# Shaping a minibinder for a ToxN/AbiQ toxin

The target is a ToxN/AbiQ family toxin from a type III toxin-antitoxin system in Eubacteriales.

Target sequence: MNTSIEFCIKKLSKKFYQRYPSKMYEEILSKEDRPYSCLLVKQHGYLICVPFRTEIRHKYAYHFQASQRSRKHHSGLDFTKAVIVANQEFINEDIAIVDQDEYKEVIYNIEKIVESVIKFVDDYVEHIKGIKKLHEREFERRYHFSS

Starting binder: GLKVSKDELEKLLEKYKKKGDKMSKEIAKIVEEAIKAVEEAEKKGESGFDIFAMPIHAFAILLALKS

Folding the sequences together gives this model.
Amino acid sequence: MNTSIEFCIKKLSKKFYQRYPSKMYEEILSKEDRPYSCLLVKQHGYLICVPFRTEIRHKYAYHFQASQRSRKHHSGLDFTKAVIVANQEFINEDIAIVDQDEYKEVIYNIEKIVESVIKFVDDYVEHIKGIKKLHEREFERRYHFSS
Amino acid sequence: GLKVSKDELEKLLEKYKKKGDKMSKEIAKIVEEAIKAVEEAEKKGESGFDIFAMPIHAFAILLALKS
């Protein structure tokens, strides 16, 4: 088994936001310079790009534990706003800049982060197939967060 | 990559477009954009529909239909 997880920190491209304008898509965050932790899924050849956010008040995220920002602003990687990318034209070529303490925390916890976001997807897939384990109200909180 | 036919996407759109709740409306919008992406790929002569970007909820819906 490959013991390393490949990822990078990138912004989404202008082409992505032209296709998914935040004004038209509630799940697309409006800040076009927002960094994403882009996690390579080798089995399928795509990236799961999870945004860095502040003020995350729900459980469907990796909450930064050690960063200066997380102590005041509830920073983390928000699974409910993630995007899947299989074509590099939707990724900005430049590397995005993030707080170094948050970057280090991502590296240290990358396996947990990957496992958690995959579980988030698997739970949603299970619901869509009609295998309902969640009360409808709890499902809305998990997959549709309001600020 | 994830491959989805236009016909499958159109069936999914019909399913969620008729539902009235907020989440179904959001899913329908995401599926409409996936259909547009497939149509653009077809115009360029590409082999249908290497889905190239989408929100995570749309991805999960497509996985549910394909698995």

Every structure and binding outcome here is a computational prediction, and none is measured.

## The central strand and its flanking helices

What happens when the binder's phenylalanine 52 goes to aspartate and histidine 57 to glutamine? The mutant is predicted to bind more tightly and becomes the baseline. In the loop before the binder's strand, Asp52 keeps phenylalanine's backbone hydrogen bond to target Ala86 and adds a salt bridge to Arg19. In helix 3, Gln57 hydrogen-bonds to the backbone of target Thr80, where histidine only made contact. Either polar pairing could explain the gain.

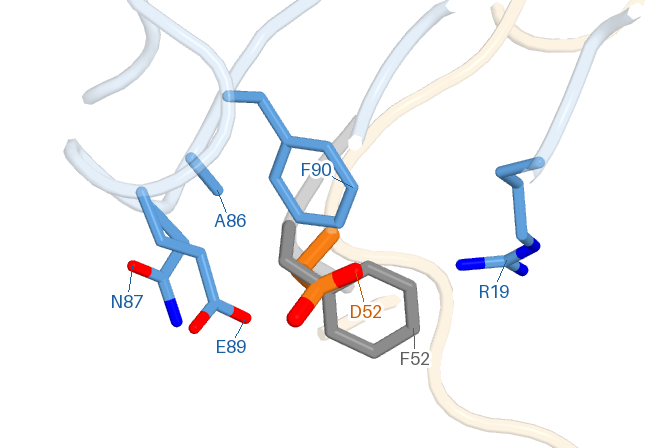
Phenylalanine 52 to aspartate near target Arg19, Ala86 and Phe90, with the old side chain gray, the new one orange and target residues blue. These views use one predicted model apiece and draw its polar contacts as dashes; the discussion ignores those that don't recur across predictions.

How about leucine 2 to glycine, isoleucine 27 to phenylalanine and alanine 53 to glutamine together? Predicted binding is far weaker, and the baseline stands. No reliable pose emerges. Previously, Leu2 grazed target Tyr46, Ile27 in helix 2 met Phe139, and Ala53 on the strand nestled against Phe16 and Phe90. Glutamine may overfill that aromatic niche, though any of the edits could be responsible.

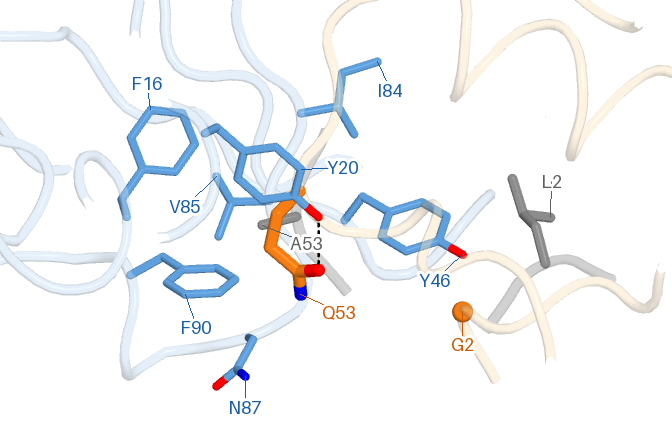
Alanine 53 to glutamine and leucine 2 to glycine, with target Phe16, Tyr20, Tyr46 and Phe90.

What do aspartate 21 to tyrosine and glutamine 57 to leucine do? This pair is predicted to bind more weakly and is dropped. Loop residue 21, previously without a steady partner, reaches target Ile131. Leu57 lies against target Phe120 and Tyr124 but has no side-chain donor for the bond to Thr80. That loss may matter, although the pose also shifts, drawing binder Pro55 off target Tyr20 and Ile28.

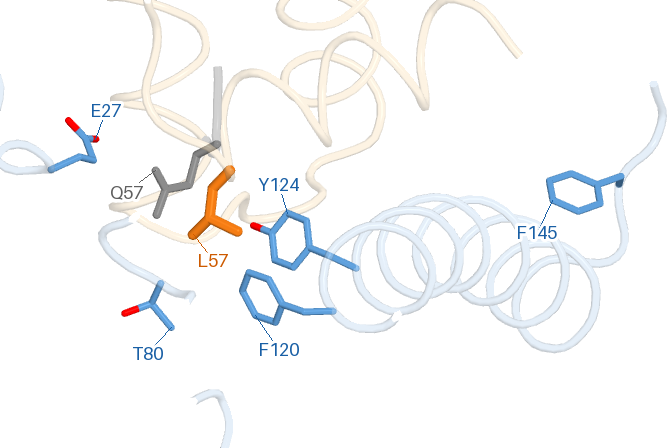
Glutamine 57 to leucine beside target Thr80, Phe120 and Tyr124.

What follows from changing phenylalanine 59 to threonine in helix 3? The mutant is predicted to bind far more weakly, so Phe59 stays. Its ring rests among target Tyr46, Ile84 and Val121, and without it the binder has no dependable placement. A small, polar threonine probably leaves this hydrophobic patch unfilled.

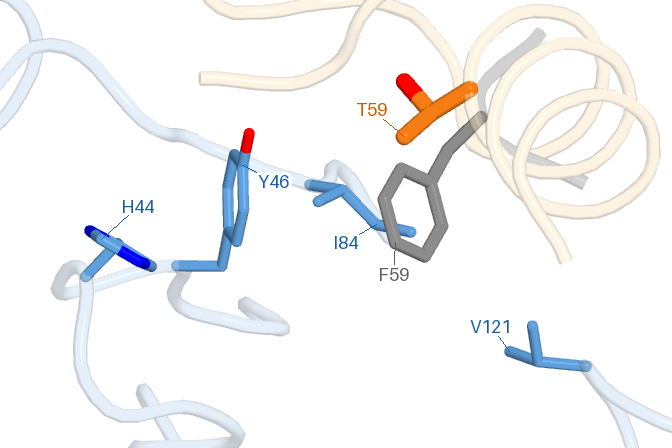
Phenylalanine 59 to threonine among target Tyr46, Ile84 and Val121.

Does changing lysine 22 to leucine in helix 2 matter? Predicted binding is about the same, and the baseline keeps lysine. Lys22 only brushes target Glu140, while leucine sits against it and gains a backbone hydrogen bond to Glu136. These additions apparently count for little.

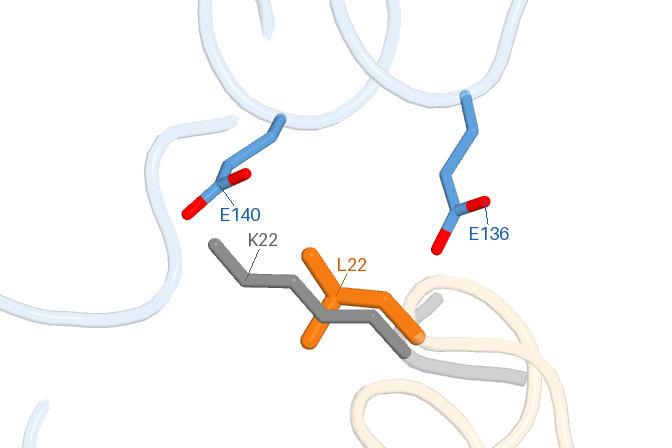
Lysine 22 to leucine near target Glu136 and Glu140, with the old binder overlaid on the new pose.

What about isoleucine 61 to tyrosine in helix 3, with serine 67 to lysine at the tail? The result is predicted to bind more weakly and is set aside. Tyr61 adds target Ile128 to isoleucine's contact with Tyr124, but Lys67 loses serine's hydrogen bond to target Lys129. The ring may be too bulky, or the two lysines may repel each other.

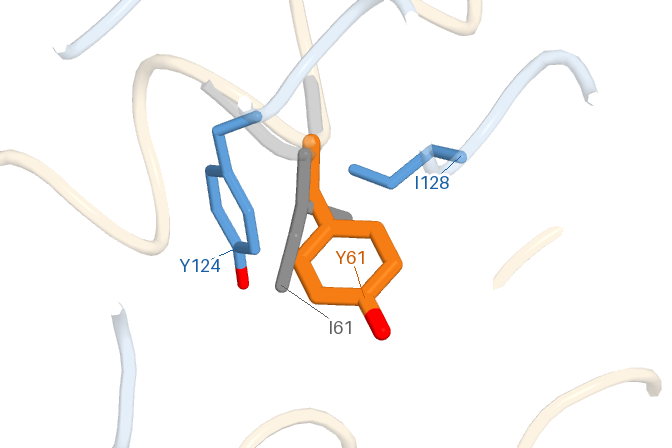
Isoleucine 61 to tyrosine against target Tyr124 and Ile128.

How does the strand respond to proline 55 to tryptophan? Binding is predicted to be far weaker, and proline is retained. Pro55 tucks against target Tyr20, Glu27 and Ile28, whereas the mutant finds no trustworthy pose. The large indole may not fit, and proline's backbone rigidity is gone too.

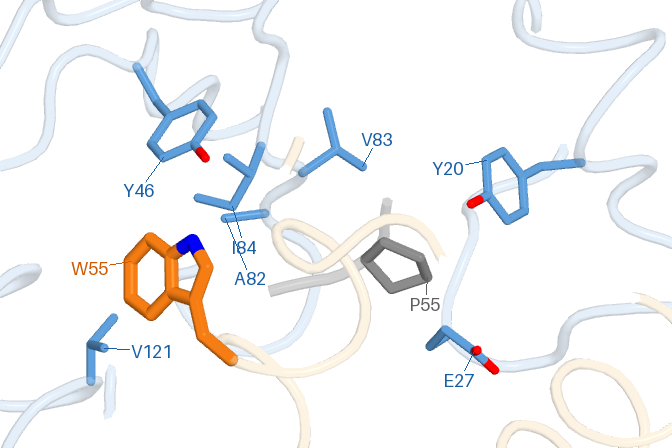
Proline 55 to tryptophan near target Tyr20, Glu27 and Val83, with the mutant overlaid on the earlier pose.

And proline 55 to lysine, together with serine 67 to glycine? This mutant is also predicted to bind far more weakly and is discarded. Its placement is again uncertain. Lysine might have paired with target Glu27, but the result is consistent with this site needing compact, rigid proline. Removing the hydroxyl that Ser67 offers target Lys129 could also contribute.

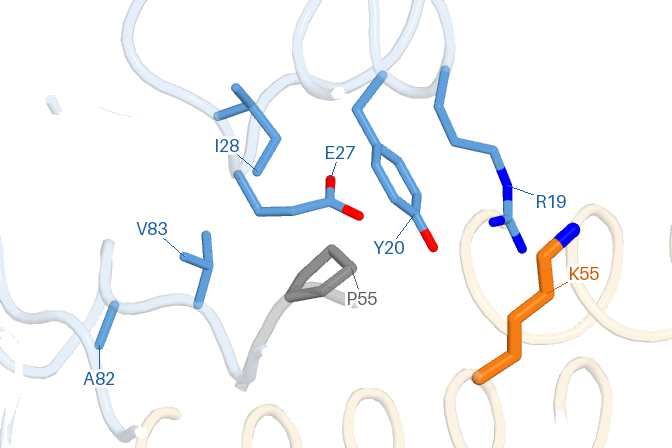
Proline 55 to lysine near target Tyr20, Glu27 and Ile28, with the mutant overlaid on the earlier pose.

## Along helices 2 and 3

What does isoleucine 30 to histidine do in helix 2? The mutant is predicted to bind more tightly and takes over as the baseline. Isoleucine scarcely reached target Glu27, while histidine hydrogen-bonds to it and leans on Tyr25. A ring that also carries polar nitrogens seems well suited to this mix of acidic and aromatic neighbors.

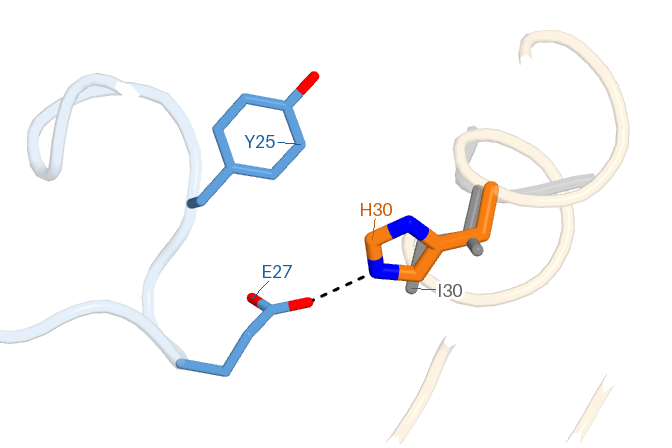
Isoleucine 30 to histidine beside target Tyr25 and Glu27, with the old binder overlaid on the new pose.

What comes of leucine 2 to isoleucine plus methionine 23 to serine? Tighter binding is predicted, and both edits carry forward. Neither residue at loop position 2 has a steady partner. In helix 2, Met23 lay against target Phe139, Glu140 and His144. Serine keeps Phe139 and forms backbone hydrogen bonds with Glu136 and Glu140, while binder His30 now bonds to target Tyr124. The smaller residue may let the helix settle closer, though its effect isn't isolated.

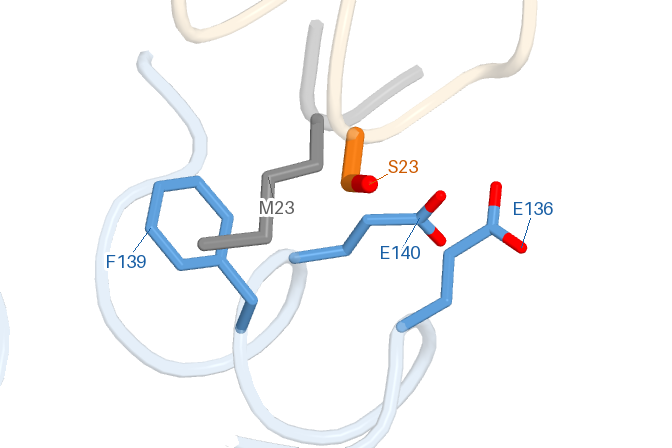
Methionine 23 to serine by target Glu136, Phe139 and Glu140, with the old binder overlaid on the new pose.

What is the effect of isoleucine 61 to phenylalanine alone? It is predicted to bind far more weakly, so the baseline holds. Isoleucine touches both target Tyr124 and Ile128, but phenylalanine keeps only Ile128. Taken with the tyrosine mutant, this suggests that an aromatic ring is awkward on this face of helix 3.

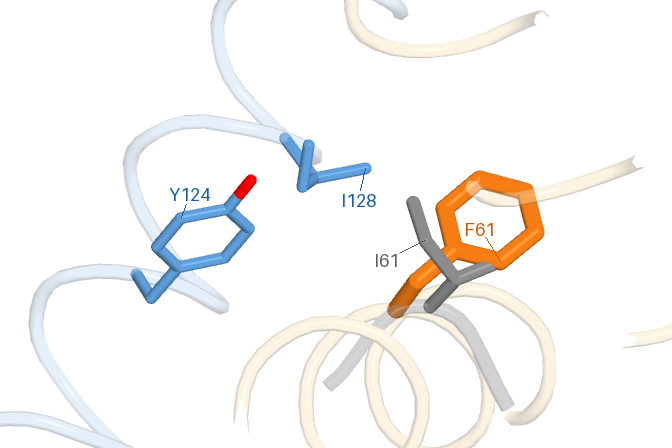
Isoleucine 61 to phenylalanine next to target Tyr124 and Ile128.

How does the binder fare with glutamate 26 to valine in helix 2? This mutant is predicted to bind more tightly and is the new baseline. The glutamate hydrogen-bonded to target His144, while valine, in a shifted pose, just grazes target Glu27. Valine's own contacts don't explain the gain. Removing a negative charge near the target's Glu26 and Glu27 may help.

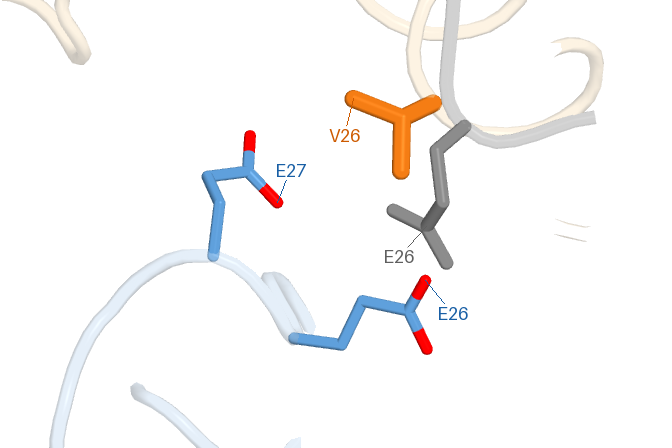
Binder glutamate 26 to valine near the target's Glu26 and Glu27, with the old binder overlaid on the new pose.

What does alanine 64 to leucine bring to helix 3? Predicted binding is weaker, and alanine remains. Leucine keeps alanine's contacts with target Val125 and Ile128 and adds Lys129, but binder Leu63 loses touch with Val125. The larger side chain may prop the helix away from the target.

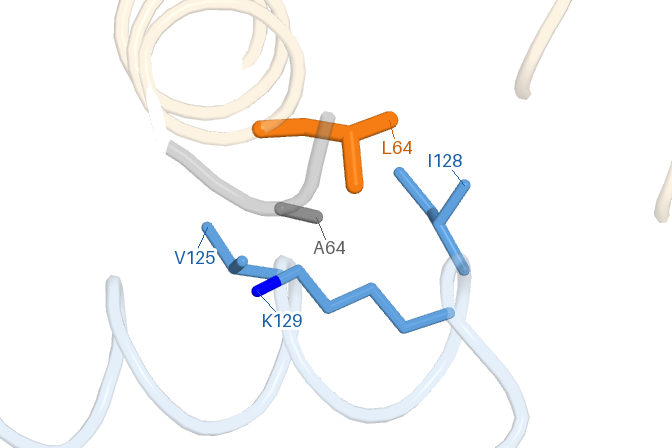
Alanine 64 to leucine against target Val125, Ile128 and Lys129.

## The far end of helix 2 and the wider interface

What if aspartate 21 goes to serine, glutamate 33 to leucine and alanine 37 to methionine? The mutant is predicted to bind more tightly and replaces the baseline. Ser21, like the aspartate, does little, just skimming target Glu136. Leu33 trades glutamate's salt bridge to target Arg19 and hydrogen bond to Tyr25 for packing against Tyr25 and Glu27. Met37 reaches target Tyr20, where alanine had no steady contact. Covering these tyrosines with nonpolar side chains plausibly helps, but the pose shifts and the edits can't be separated.

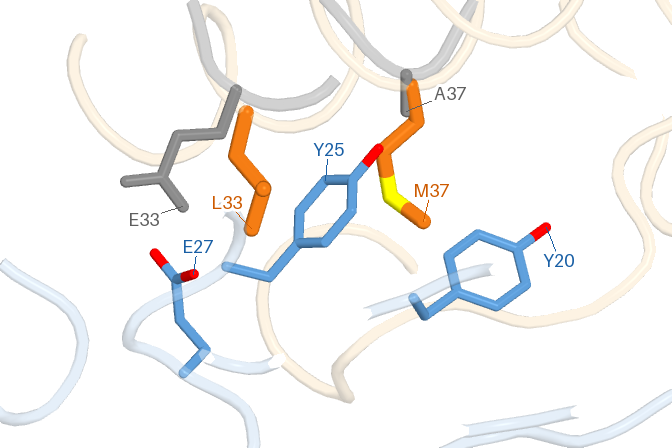
Glutamate 33 to leucine and alanine 37 to methionine by target Tyr20, Tyr25 and Glu27, with the old binder overlaid on the new pose.

What about leucine 33 to alanine with glutamate 46 to aspartate? Far weaker binding is predicted, and neither edit is kept. Alanine loses target Tyr25 and hardly meets Glu27, while loop residue Asp46 preserves glutamate's salt bridge to target Arg19. Leucine's missing bulk is the likelier cause, although the shorter acid may also play a part.

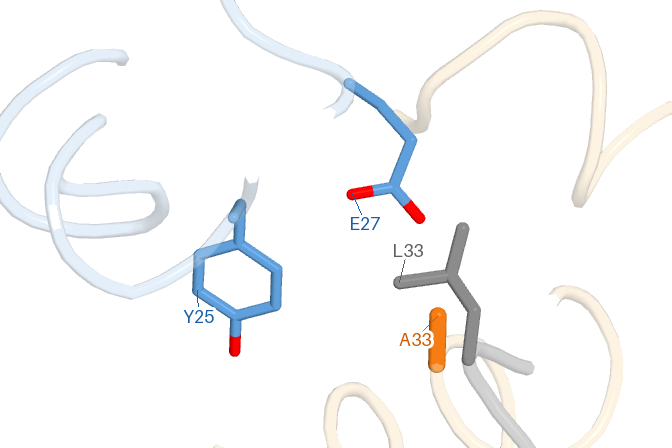
Leucine 33 to alanine beside target Tyr25 and Glu27.

How do valine 26 to tyrosine, alanine 53 to asparagine and glutamine 57 to threonine play out? The mutant is predicted to bind far more weakly, leaving the baseline unchanged. Val26 by now sits against target Phe139, Glu140, Tyr143 and His144, and tyrosine keeps only Glu140 and His144. Asn53 retains target Phe16 and Tyr20 but loses Phe90. Thr57 touches target Tyr124 and Tyr143 but gives up the Thr80 bond. Each edit costs something, so the blame can't be assigned.

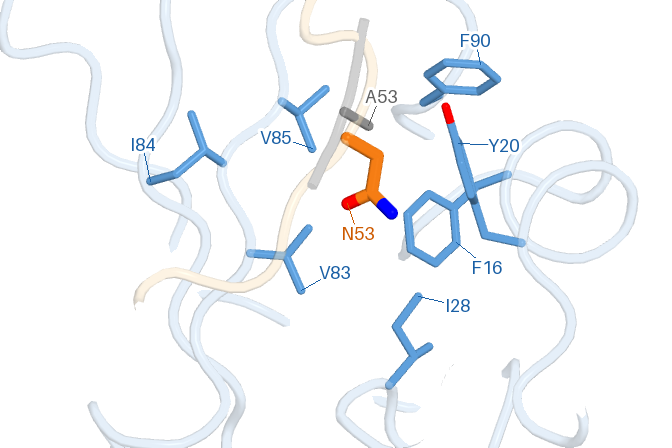
Alanine 53 to asparagine among target Phe16, Tyr20 and Phe90.

What changes with isoleucine 61 to valine and serine 67 to asparagine? The mutant is predicted to bind about as tightly as the baseline, which stays. Valine meets target Tyr124 as isoleucine does, and both residues at 67 now only brush target Lys129. A smaller branched side chain seems sufficient at 61.

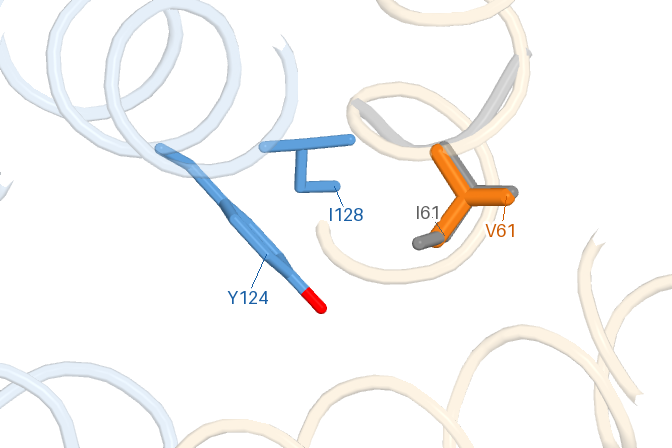
Isoleucine 61 to valine near target Tyr124 and Ile128.

How does lysine 22 to leucine behave on this baseline? Again predicted binding is essentially unchanged, and lysine stays. Leucine exchanges lysine's contact with target Glu140 for a backbone hydrogen bond to Glu136. This position appears to accept either side chain.

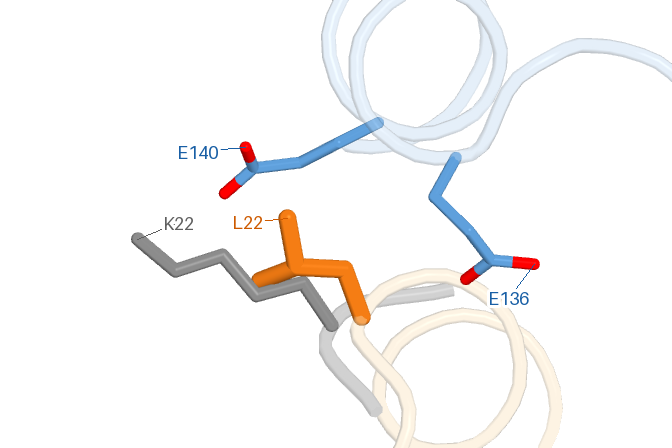
Lysine 22 to leucine beside target Glu136 and Glu140.

## The interface as a whole

The best design is the baseline that gained Ser21, Leu33 and Met37. It also carries Ile2, Ser23, Val26, His30, Asp52 and Gln57, and is predicted to bind far more tightly than the starting binder, with a confidently modelled interface.

Final binder: GIKVSKDELEKLLEKYKKKGSKSSKVIAKHVELAIKMVEEAEKKGESGFDIDAMPIQAFAILLALKS

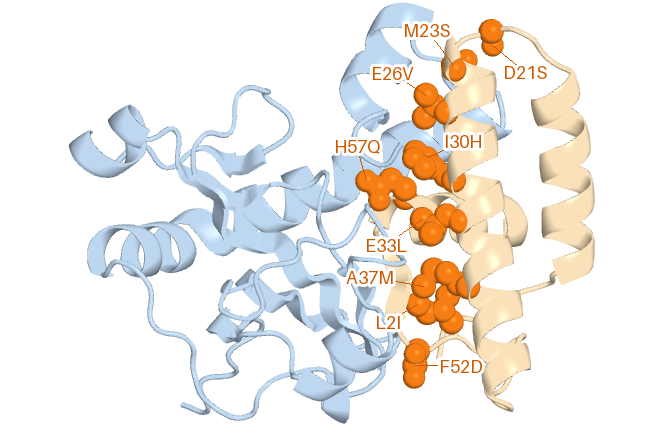
The final complex, with the target pale blue, the binder pale orange and side chains that differ from the start as orange spheres.

The predictions favor a binder whose residues 52, 54 and 56 pair through their backbones with target Ala86, Ile84 and Ala82. Around that pairing, they favor small Ala53, rigid Pro55 and an aromatic Phe59 against target Tyr46, Ile84 and Val121. Asp52 and Gln57, introduced together, add hydrogen bonds to target Tyr20 and Thr80. Helix 3 does best with a branched aliphatic residue at 61 and alanine at 64.

On helix 2, the favored set is small Ser23 by target Glu136, uncharged Val26 by Phe139, and hydrogen-bonding His30 by Tyr124 and Tyr143. Nonpolar Leu33 and Met37 cover target Tyr25 and Tyr20, while binder position 22 looks tolerant.

The predictions argue against replacing Pro55, shrinking Phe59, putting an aromatic ring at 61, enlarging Ala64 or keeping glutamate at 26. With less certainty, since these edits came in combinations, they also disfavor enlarging Ala53, trimming Leu33 and giving up the hydrogen bond from Gln57.